Side-chain replacements in a minibinder against Listeria hemin/hemoglobin-binding protein 1

The target is hemin/hemoglobin-binding protein 1 from Listeria monocytogenes serovar 1/2a. Its site combines strands bearing aromatic, aliphatic and acidic side chains with neighboring loops and a short helical stretch.

Target sequence: ALKDGTYSVDYTVIQGDSDSASMANDYFDKPATVTVNGGKSTVSLQVNHSKWITGLWVEGNAVSVTSKNASSDTRKVSFPVSTLSNPVNAKIKVDIDDDDLNYHHEYQIKLRFDEGSAKALAGAVKSSDNNTTTPATKSDSSNKVTNPKSSDSSQMFLYGIIFVATGAGLILLKRRAIFK

Starting binder, 90 residues: MITFEEFVDLLERLAAGRASDADKDAIKEYIDGLAASEALREEYRRELAKLPEESKKARLARLVATFFDDFGPKATGETVLEALSKHLKR

The predicted pose of the binder on its target:
């Protein structure tokens, strides 16, 4: 178990009944922030595509929504977990709407944290605390990537945002001709 | 094996009630591929992320992903297509 403190921890969303990555994994931004206080772990993470991922329950408890950003379609959530060393049971709700398709579905997933990836969150203060005891991480790390968006940046900086808006129309015409 | 782009075109045909038996067979084959290949599942997630978020294609692809995840290791082209057809009223 991690010592008390605040950590950046990598994780994967996996299927409820297997170790395979969930199709929903990319809607959960990495890494998570984990705060350990008195041996209790609280996870904070960001969900993207918040219009589609409309519910999250972890170990039976609805997560707390701590912030929303409508322009990026994200929300930050916080929830306790009983462990970081084994997959944590969770449930998501996916809402998919339009005139022909009115679907609302809840299904089981698990959150698999990589406890070995834990890094004390950076600030000079955490370096000072960690130098003496070396709890789970080295002093300084990729502070250039302290932005939670480094891996999400490559996803979000994918040319898809711009090209998706224009390319969808052209591709639709070509697909119809190719399809049959 | 059809491409992701062709797959979502077939999903639109299915949703419109215009999918032939051959279209349904191709849908099942693609989903069987998802079950058998992590690389194809990763490609599916990448390609889905490129679609316009509010598009019908993105919504259909998410629906398939939801059924696939829910069925987990038991997902097959047959089980996912059956679930999909029920929810599309087709």
């Amino acid at each position: 178990a991690l010592k008390d403190g605040t950590y950046s921890v990598d994780y994967t969303v996996i299927q409820g009944d297997s170790d395979s990555a969930s199709m929903a994994n990319d809607y959960f931004d990495k890494p998570a922030t984990v705060t350990v206080n008195g041996g209790k772990s609280t996870v904070s993470l960001q969900v993207n595509h918040s219009k589609w991922i409309t519910g999250l329950w972890v170990e039976g408890n609805a997560v707390s929504v701590t912030s929303k950003n409508a322009s990026s379609d994200t929300r930050k959530v916080s929830f306790p977990v009983s462990t970081l060393s084994n997959p944590v049971n969770a449930k998501i709700k996916v809402d998919i709407d339009d005139d022909d398709l009115n679907y609302h579905h809840e299904y089981q997933i698990k959150l698999r944290f990589d406890e070995g990836s834990a890094k004390a969150l950076a600030g000079a203060v955490k370096s000072s605390d960690n130098n003496t005891t070396t709890p789970a991480t080295k002093s300084d790390s990729s502070n250039k990537v302290t932005n939670p968006k480094s891996s999400d940046s490559s996803q979000m900086f994918l040319y898809g945002i711009i090209f998706v808006a224009t390319g969808a129309g052209l591709i639709l015409l070509k697909r119809r001709a190719i399809f049959k | 094996m059809i491409t992701f782009e062709e797959f979502v075109d077939l999903l639109e045909r299915l949703a419109a009630g215009r999918a032939s038996d051959a279209d349904k067979d191709a849908i099942k084959e693609y989903i069987d591929g998802l079950a058998a290949s992590e690389a194809l599942r990763e490609e599916y997630r990448r390609e889905l992320a490129k679609l316009p978020e509010e598009s019908k294609k993105a919504r259909l692809a998410r629906l398939v992903a939801t059924f696939f995840d829910d069925f987990g290791p038991k997902a097959t082209g047959e089980t996912v297509l059956e679930a999909l057809s029920k929810h599309l009223k087709r």

Nothing here is measured at the bench; all structures and effects on binding are a model's predictions.

At the start, binder helix 4 runs across target Trp52, Ile96, Asp98, Tyr103, His105 and Tyr107, while binder helices 2, 3 and 4 gather around target Met23. Each variant is built on the current lead and compared with it.

P52L/P73Q is strongly disfavored by the calculation. Both replacements remove binder loop prolines: Pro52 has no lasting target contact, and Pro73 rests against target Asp17 and Ser18. The variant cannot be placed reliably on the target. Looser loops may be responsible, but the two effects cannot be separated.

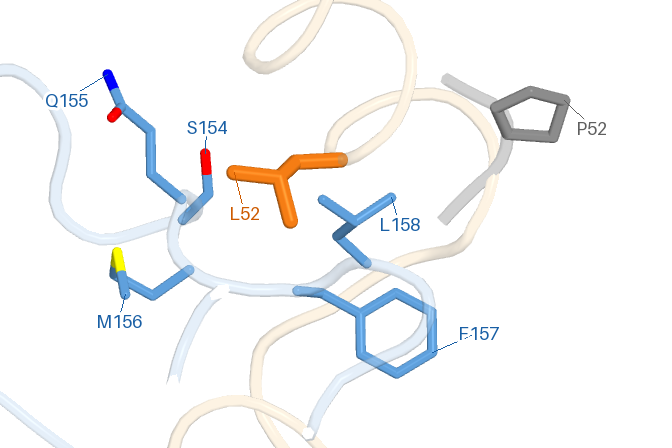
P52L near target Ser154 to Leu158, with the old binder overlaid on the new pose, the old side chain gray, the new one orange and target residues blue. These views use one predicted model apiece and draw its polar contacts as dashes; the text follows the consensus of the predictions, so the two can differ.

D9E/R59V is predicted to be harmful, with some doubt. Binder position 9, in helix 1, stays off the interface. In helix 4, Arg59 lies against target Trp52 and Ile96, hydrogen-bonds to the Asp97 backbone and forms a salt bridge with Asp98. Short, uncharged valine only touches Asp98, which could explain the probable loss.

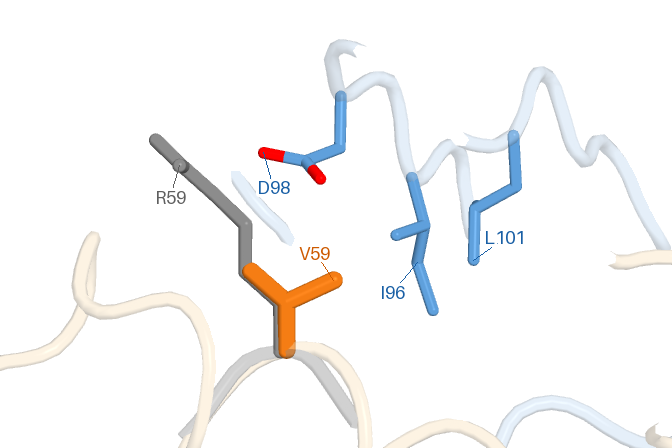
R59V in overlay, with target Ile96, Asp98 and Leu101.

D70S/P73E is predicted to be harmless, without improving the lead. In binder helix 4, serine keeps aspartate's hydrogen bond to target His105. Binder Glu73 gains a backbone hydrogen bond to target Asp17 but brings like charges together and loses target Ser18, so these effects may cancel.

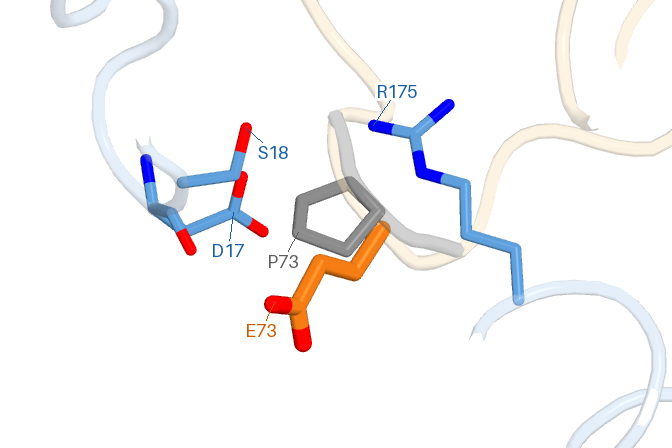
P73E in overlay, with target Asp17, Ser18 and Arg175.

The calculation disfavors K57I. Neither lysine nor isoleucine at this helix 4 position holds a target contact, so direct interactions do not explain the result. The pose shifts and binder Arg59 loses its salt bridge to target Asp98, suggesting an indirect cost.

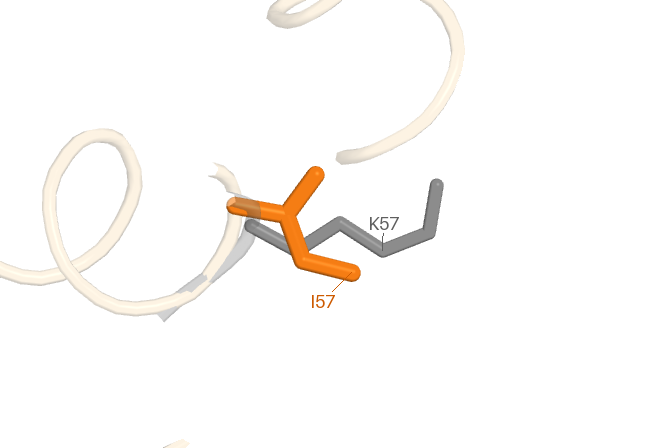
K57I in overlay, with no target residue near enough to draw.

D69Q is predicted to be very harmful. Asp69, in binder helix 4, hydrogen-bonds to target Gln15, Ser22, Tyr107 and the backbone of Met23. With glutamine, no dependable pose emerges. This cluster of donors seems to need a short, charged acceptor, which a longer, neutral amide cannot mimic.

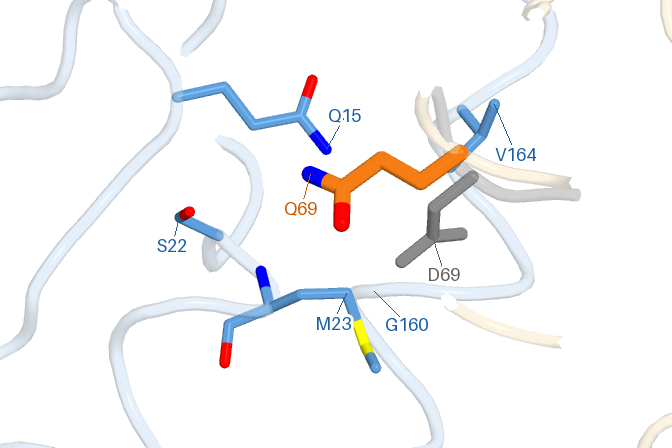
D69Q in overlay, with target Gln15, Ser22, Met23, Gly160 and Val164.

F67E is predicted to be helpful and becomes the current lead. In binder helix 4, phenylalanine simply leans on target Tyr103; glutamate keeps that contact and adds a hydrogen bond. A polar partner apparently suits this tyrosine, even though the pose shifts and binder Leu63 parts from target Ile96.

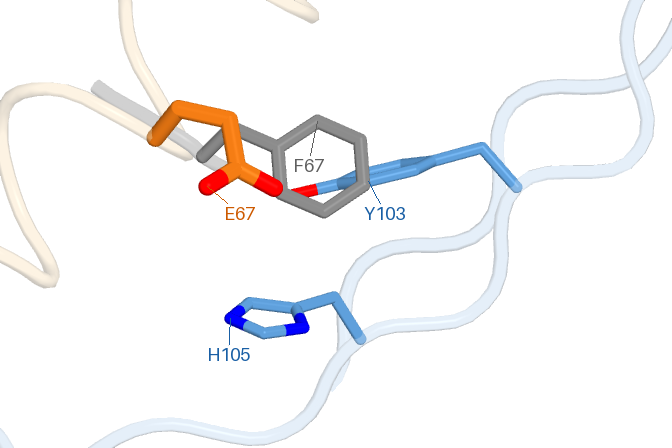
F67E beside target Tyr103 and His105.

R62M/D70S is favored by the calculation, and both replacements carry forward. In binder helix 4, Arg62 touches only target Trp52, whereas methionine also reaches Tyr27, Val94 and Ile96. Binder Ser70 preserves the hydrogen bond to target His105, and binder Ala58 now meets target Trp52. A flexible, nonpolar chain filling a hydrophobic patch is a plausible explanation, although R62M is not tested alone.

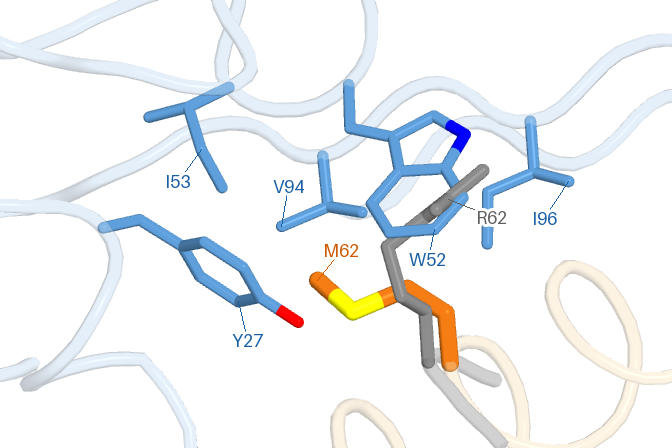
R62M among target Tyr27, Trp52, Ile53, Val94 and Ile96.

R59K/S70D is predicted to be slightly helpful and takes over as the current lead. Binder Lys59 keeps arginine's contact with target Ile96 and its salt bridge to Asp98, and recovers the hydrogen bond to the Asp97 backbone lost in the previous step. Binder position 70 returns to aspartate with the same partners. The recovered bond may account for the small gain, but neither replacement is isolated.

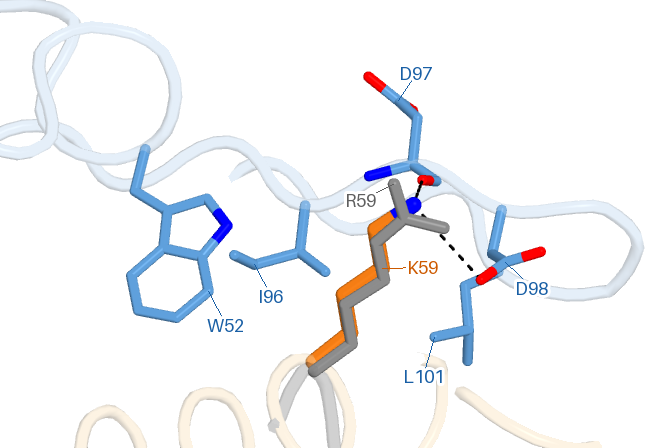
R59K with target Trp52, Ile96, Asp97, Asp98 and Leu101.

R46H/E67I is disfavored by the calculation. In binder helix 3, Arg46 has no stable partner, while histidine reaches target Met156 and Leu172, outside the main site. Binder Ile67 still touches target Tyr103, but its side chain cannot hydrogen-bond. That loss fits the earlier preference for glutamate over phenylalanine, though the histidine may contribute.

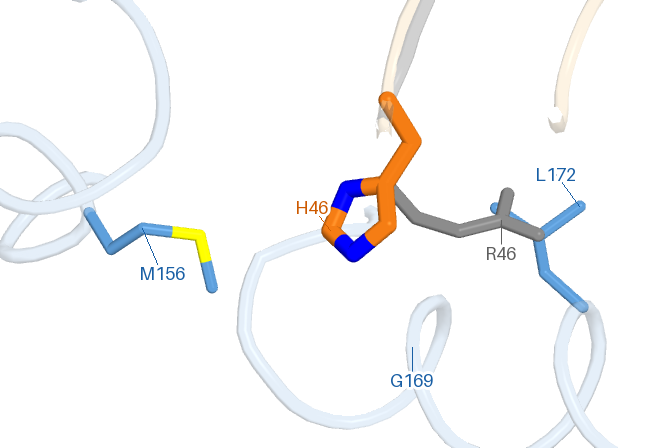
R46H in overlay, with target Met156, Gly169 and Leu172.

For E54D/L88M the prediction is neutral, and the lead stands. Shortening binder loop residue Glu54 trades its salt bridge with target Lys51 for a glancing contact with Asp98. In binder helix 5, Leu88 only grazes target Leu101, and methionine holds no contact. Neither original interaction appears essential.

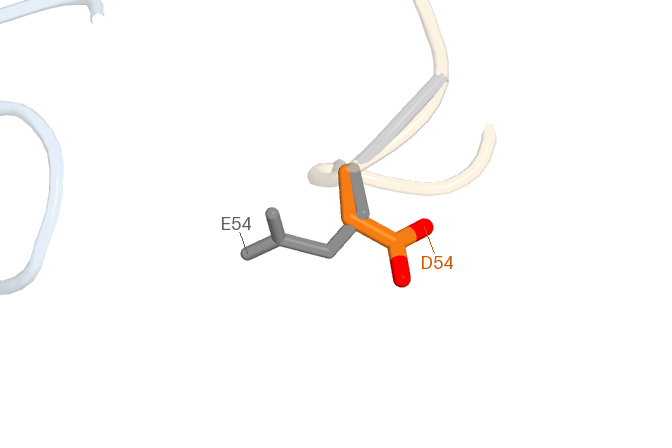
E54D in overlay, with no target residue within drawing distance.

K56R is predicted to be harmless but is not kept. Early in binder helix 4, lysine lies against target Asp98 and Leu101; arginine instead forms salt bridges with Asp98 and Asp100. Bridges from binder Arg45 to target Asp26 and from binder Glu54 to target Lys51 disappear, perhaps offsetting the gain.

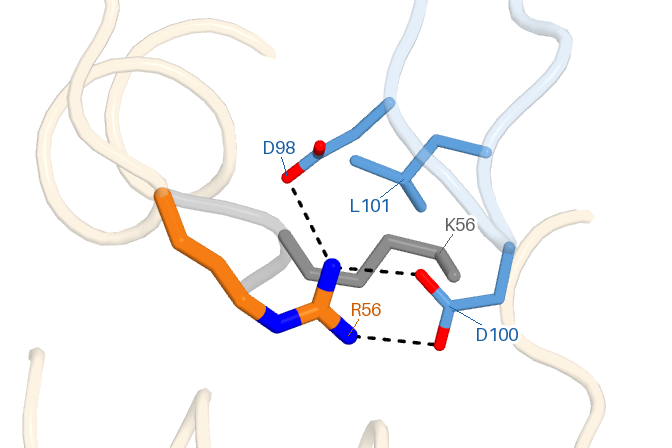
K56R beside target Asp98, Asp100 and Leu101.

The calculation strongly disfavors T66L/D70V. In binder helix 4, Thr66 nestles among target Val94, Tyr103, His105 and Tyr107, and the larger leucine loses His105. Binder Val70 still touches that histidine but gives up aspartate's hydrogen bond to it, and the pose shifts. Extra bulk, lost polarity or both may be at fault.

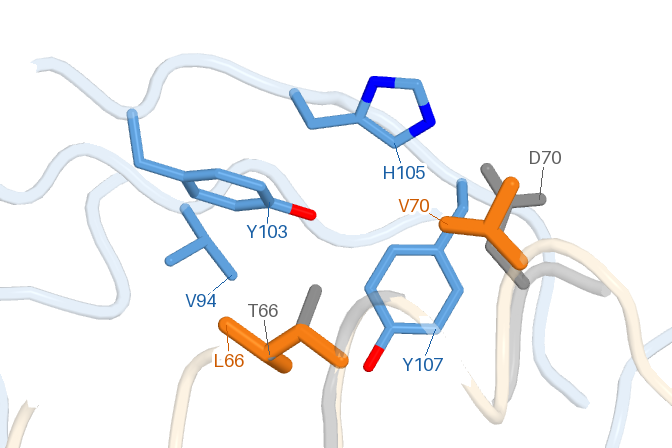
T66L/D70V in overlay, with target Val94, Tyr103, His105 and Tyr107.

R45W/L48V, in binder helix 3, is predicted to be very harmful. Tryptophan adds contact with target Tyr27 and a hydrogen bond to the Met23 backbone, but forfeits arginine's salt bridge to Asp26. Valine loses leucine's light touch on target Tyr27 and Trp52. Binder Glu53 and Ala58 also leave Trp52, so the cost may extend beyond the replaced residues.

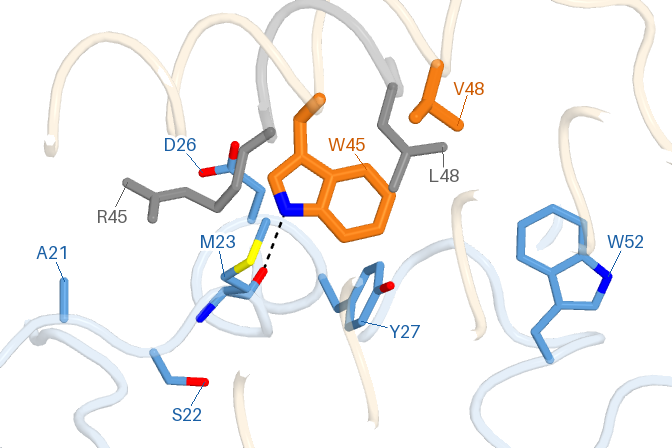
R45W/L48V with target Ala21, Ser22, Met23, Asp26, Tyr27 and Trp52.

K59R/E67P is heavily disfavored by the calculation. Binder Arg59 retains the salt bridge to target Asp98 but not the bond to the Asp97 backbone. Binder Pro67 loses the hydrogen bond to target Tyr103 and scarcely reaches it. Proline may also distort helix 4, which would fit binder Thr66 and Asp70 both losing their packing against target His105.

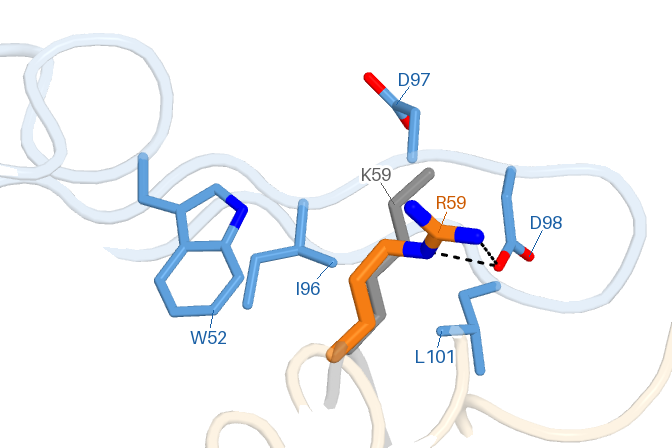
K59R with target Trp52, Ile96, Asp97, Asp98 and Leu101.

R45V/T66V is predicted to be harmful. Binder Val45 stays against target Met23 and Asp26 and gains contact with Arg175, but the salt bridge to Asp26 is gone. Binder Val66 keeps threonine's neighbors while lacking its hydroxyl. The missing charge pair is a reasonable suspect, though the hydroxyl could matter too.

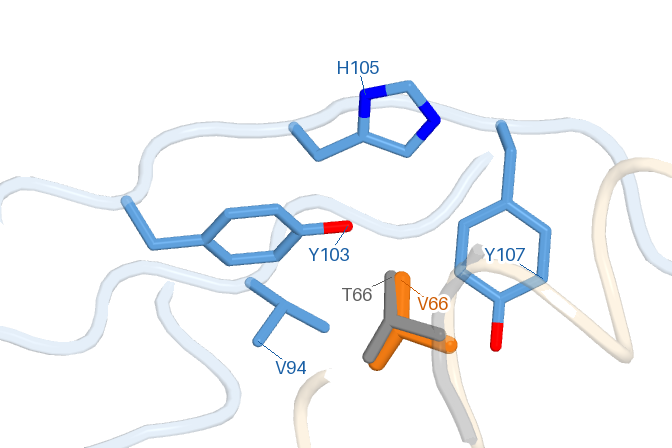
T66V among target Val94, Tyr103, His105 and Tyr107.

R41T is neither favored nor disfavored by the calculation, leaving the lead unchanged. Arginine and threonine at this binder helix 3 position both touch target Met23, so the contact seems to need neither length nor charge.

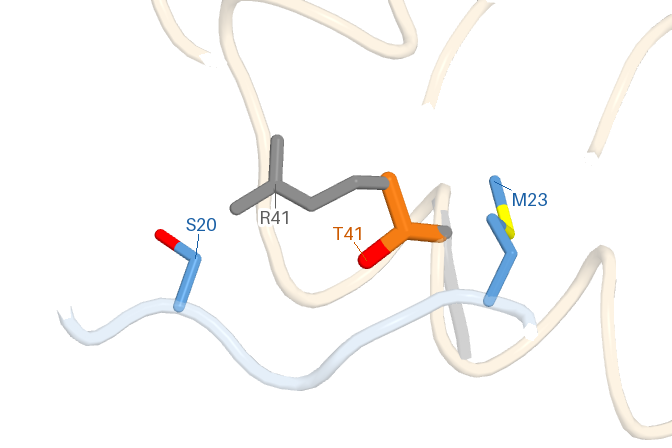
R41T beside target Ser20 and Met23.

The best design overall comes from the R59K/S70D variant and differs from the start by R59K/R62M/F67E. The calculation favors it by a wide margin over the starting binder, and its interface is modelled with confidence.

Final binder: MITFEEFVDLLERLAAGRASDADKDAIKEYIDGLAASEALREEYRRELAKLPEESKKAKLAMLVATEFDDFGPKATGETVLEALSKHLKR

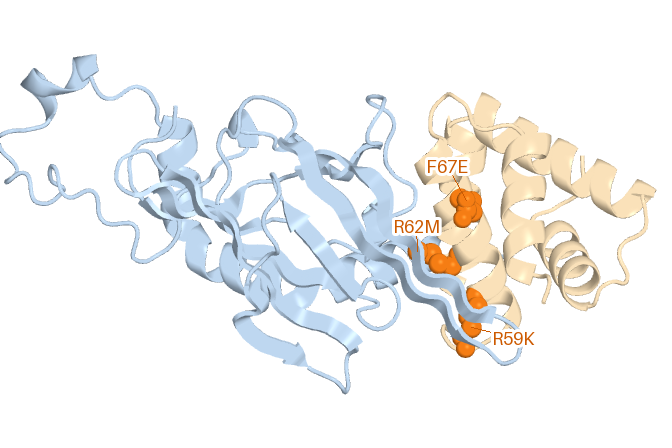
The final complex, with the target pale blue, the binder pale orange and the side chains of R59K/R62M/F67E as orange spheres.

The predictions favor a binder whose helix 4 matches the changing chemistry along this site. Single replacements give the clearest evidence: aspartate at binder position 69 for the donors around target Ser22, and glutamate at binder position 67 to hydrogen-bond with target Tyr103. Paired replacements suggest methionine at 62 for the hydrophobic patch by target Trp52, a positive residue at 59, perhaps best lysine, for target Asp98, and arginine at 45 for target Asp26. Near target His105, they support keeping binder Thr66 and a small hydrogen-bonding residue, aspartate or serine, at 70.

Binder positions 41, 54, 56 and 88 tolerate the replacements tried. The predictions argue against glutamine at 69, proline at 67, making 66 and 70 both hydrophobic, replacing both loop prolines together, and isoleucine at 57, even though that position makes no steady contact. Extra contacts with the target's C-terminal stretch accompany no predicted improvement and appear a poor substitute for a good fit at the main site.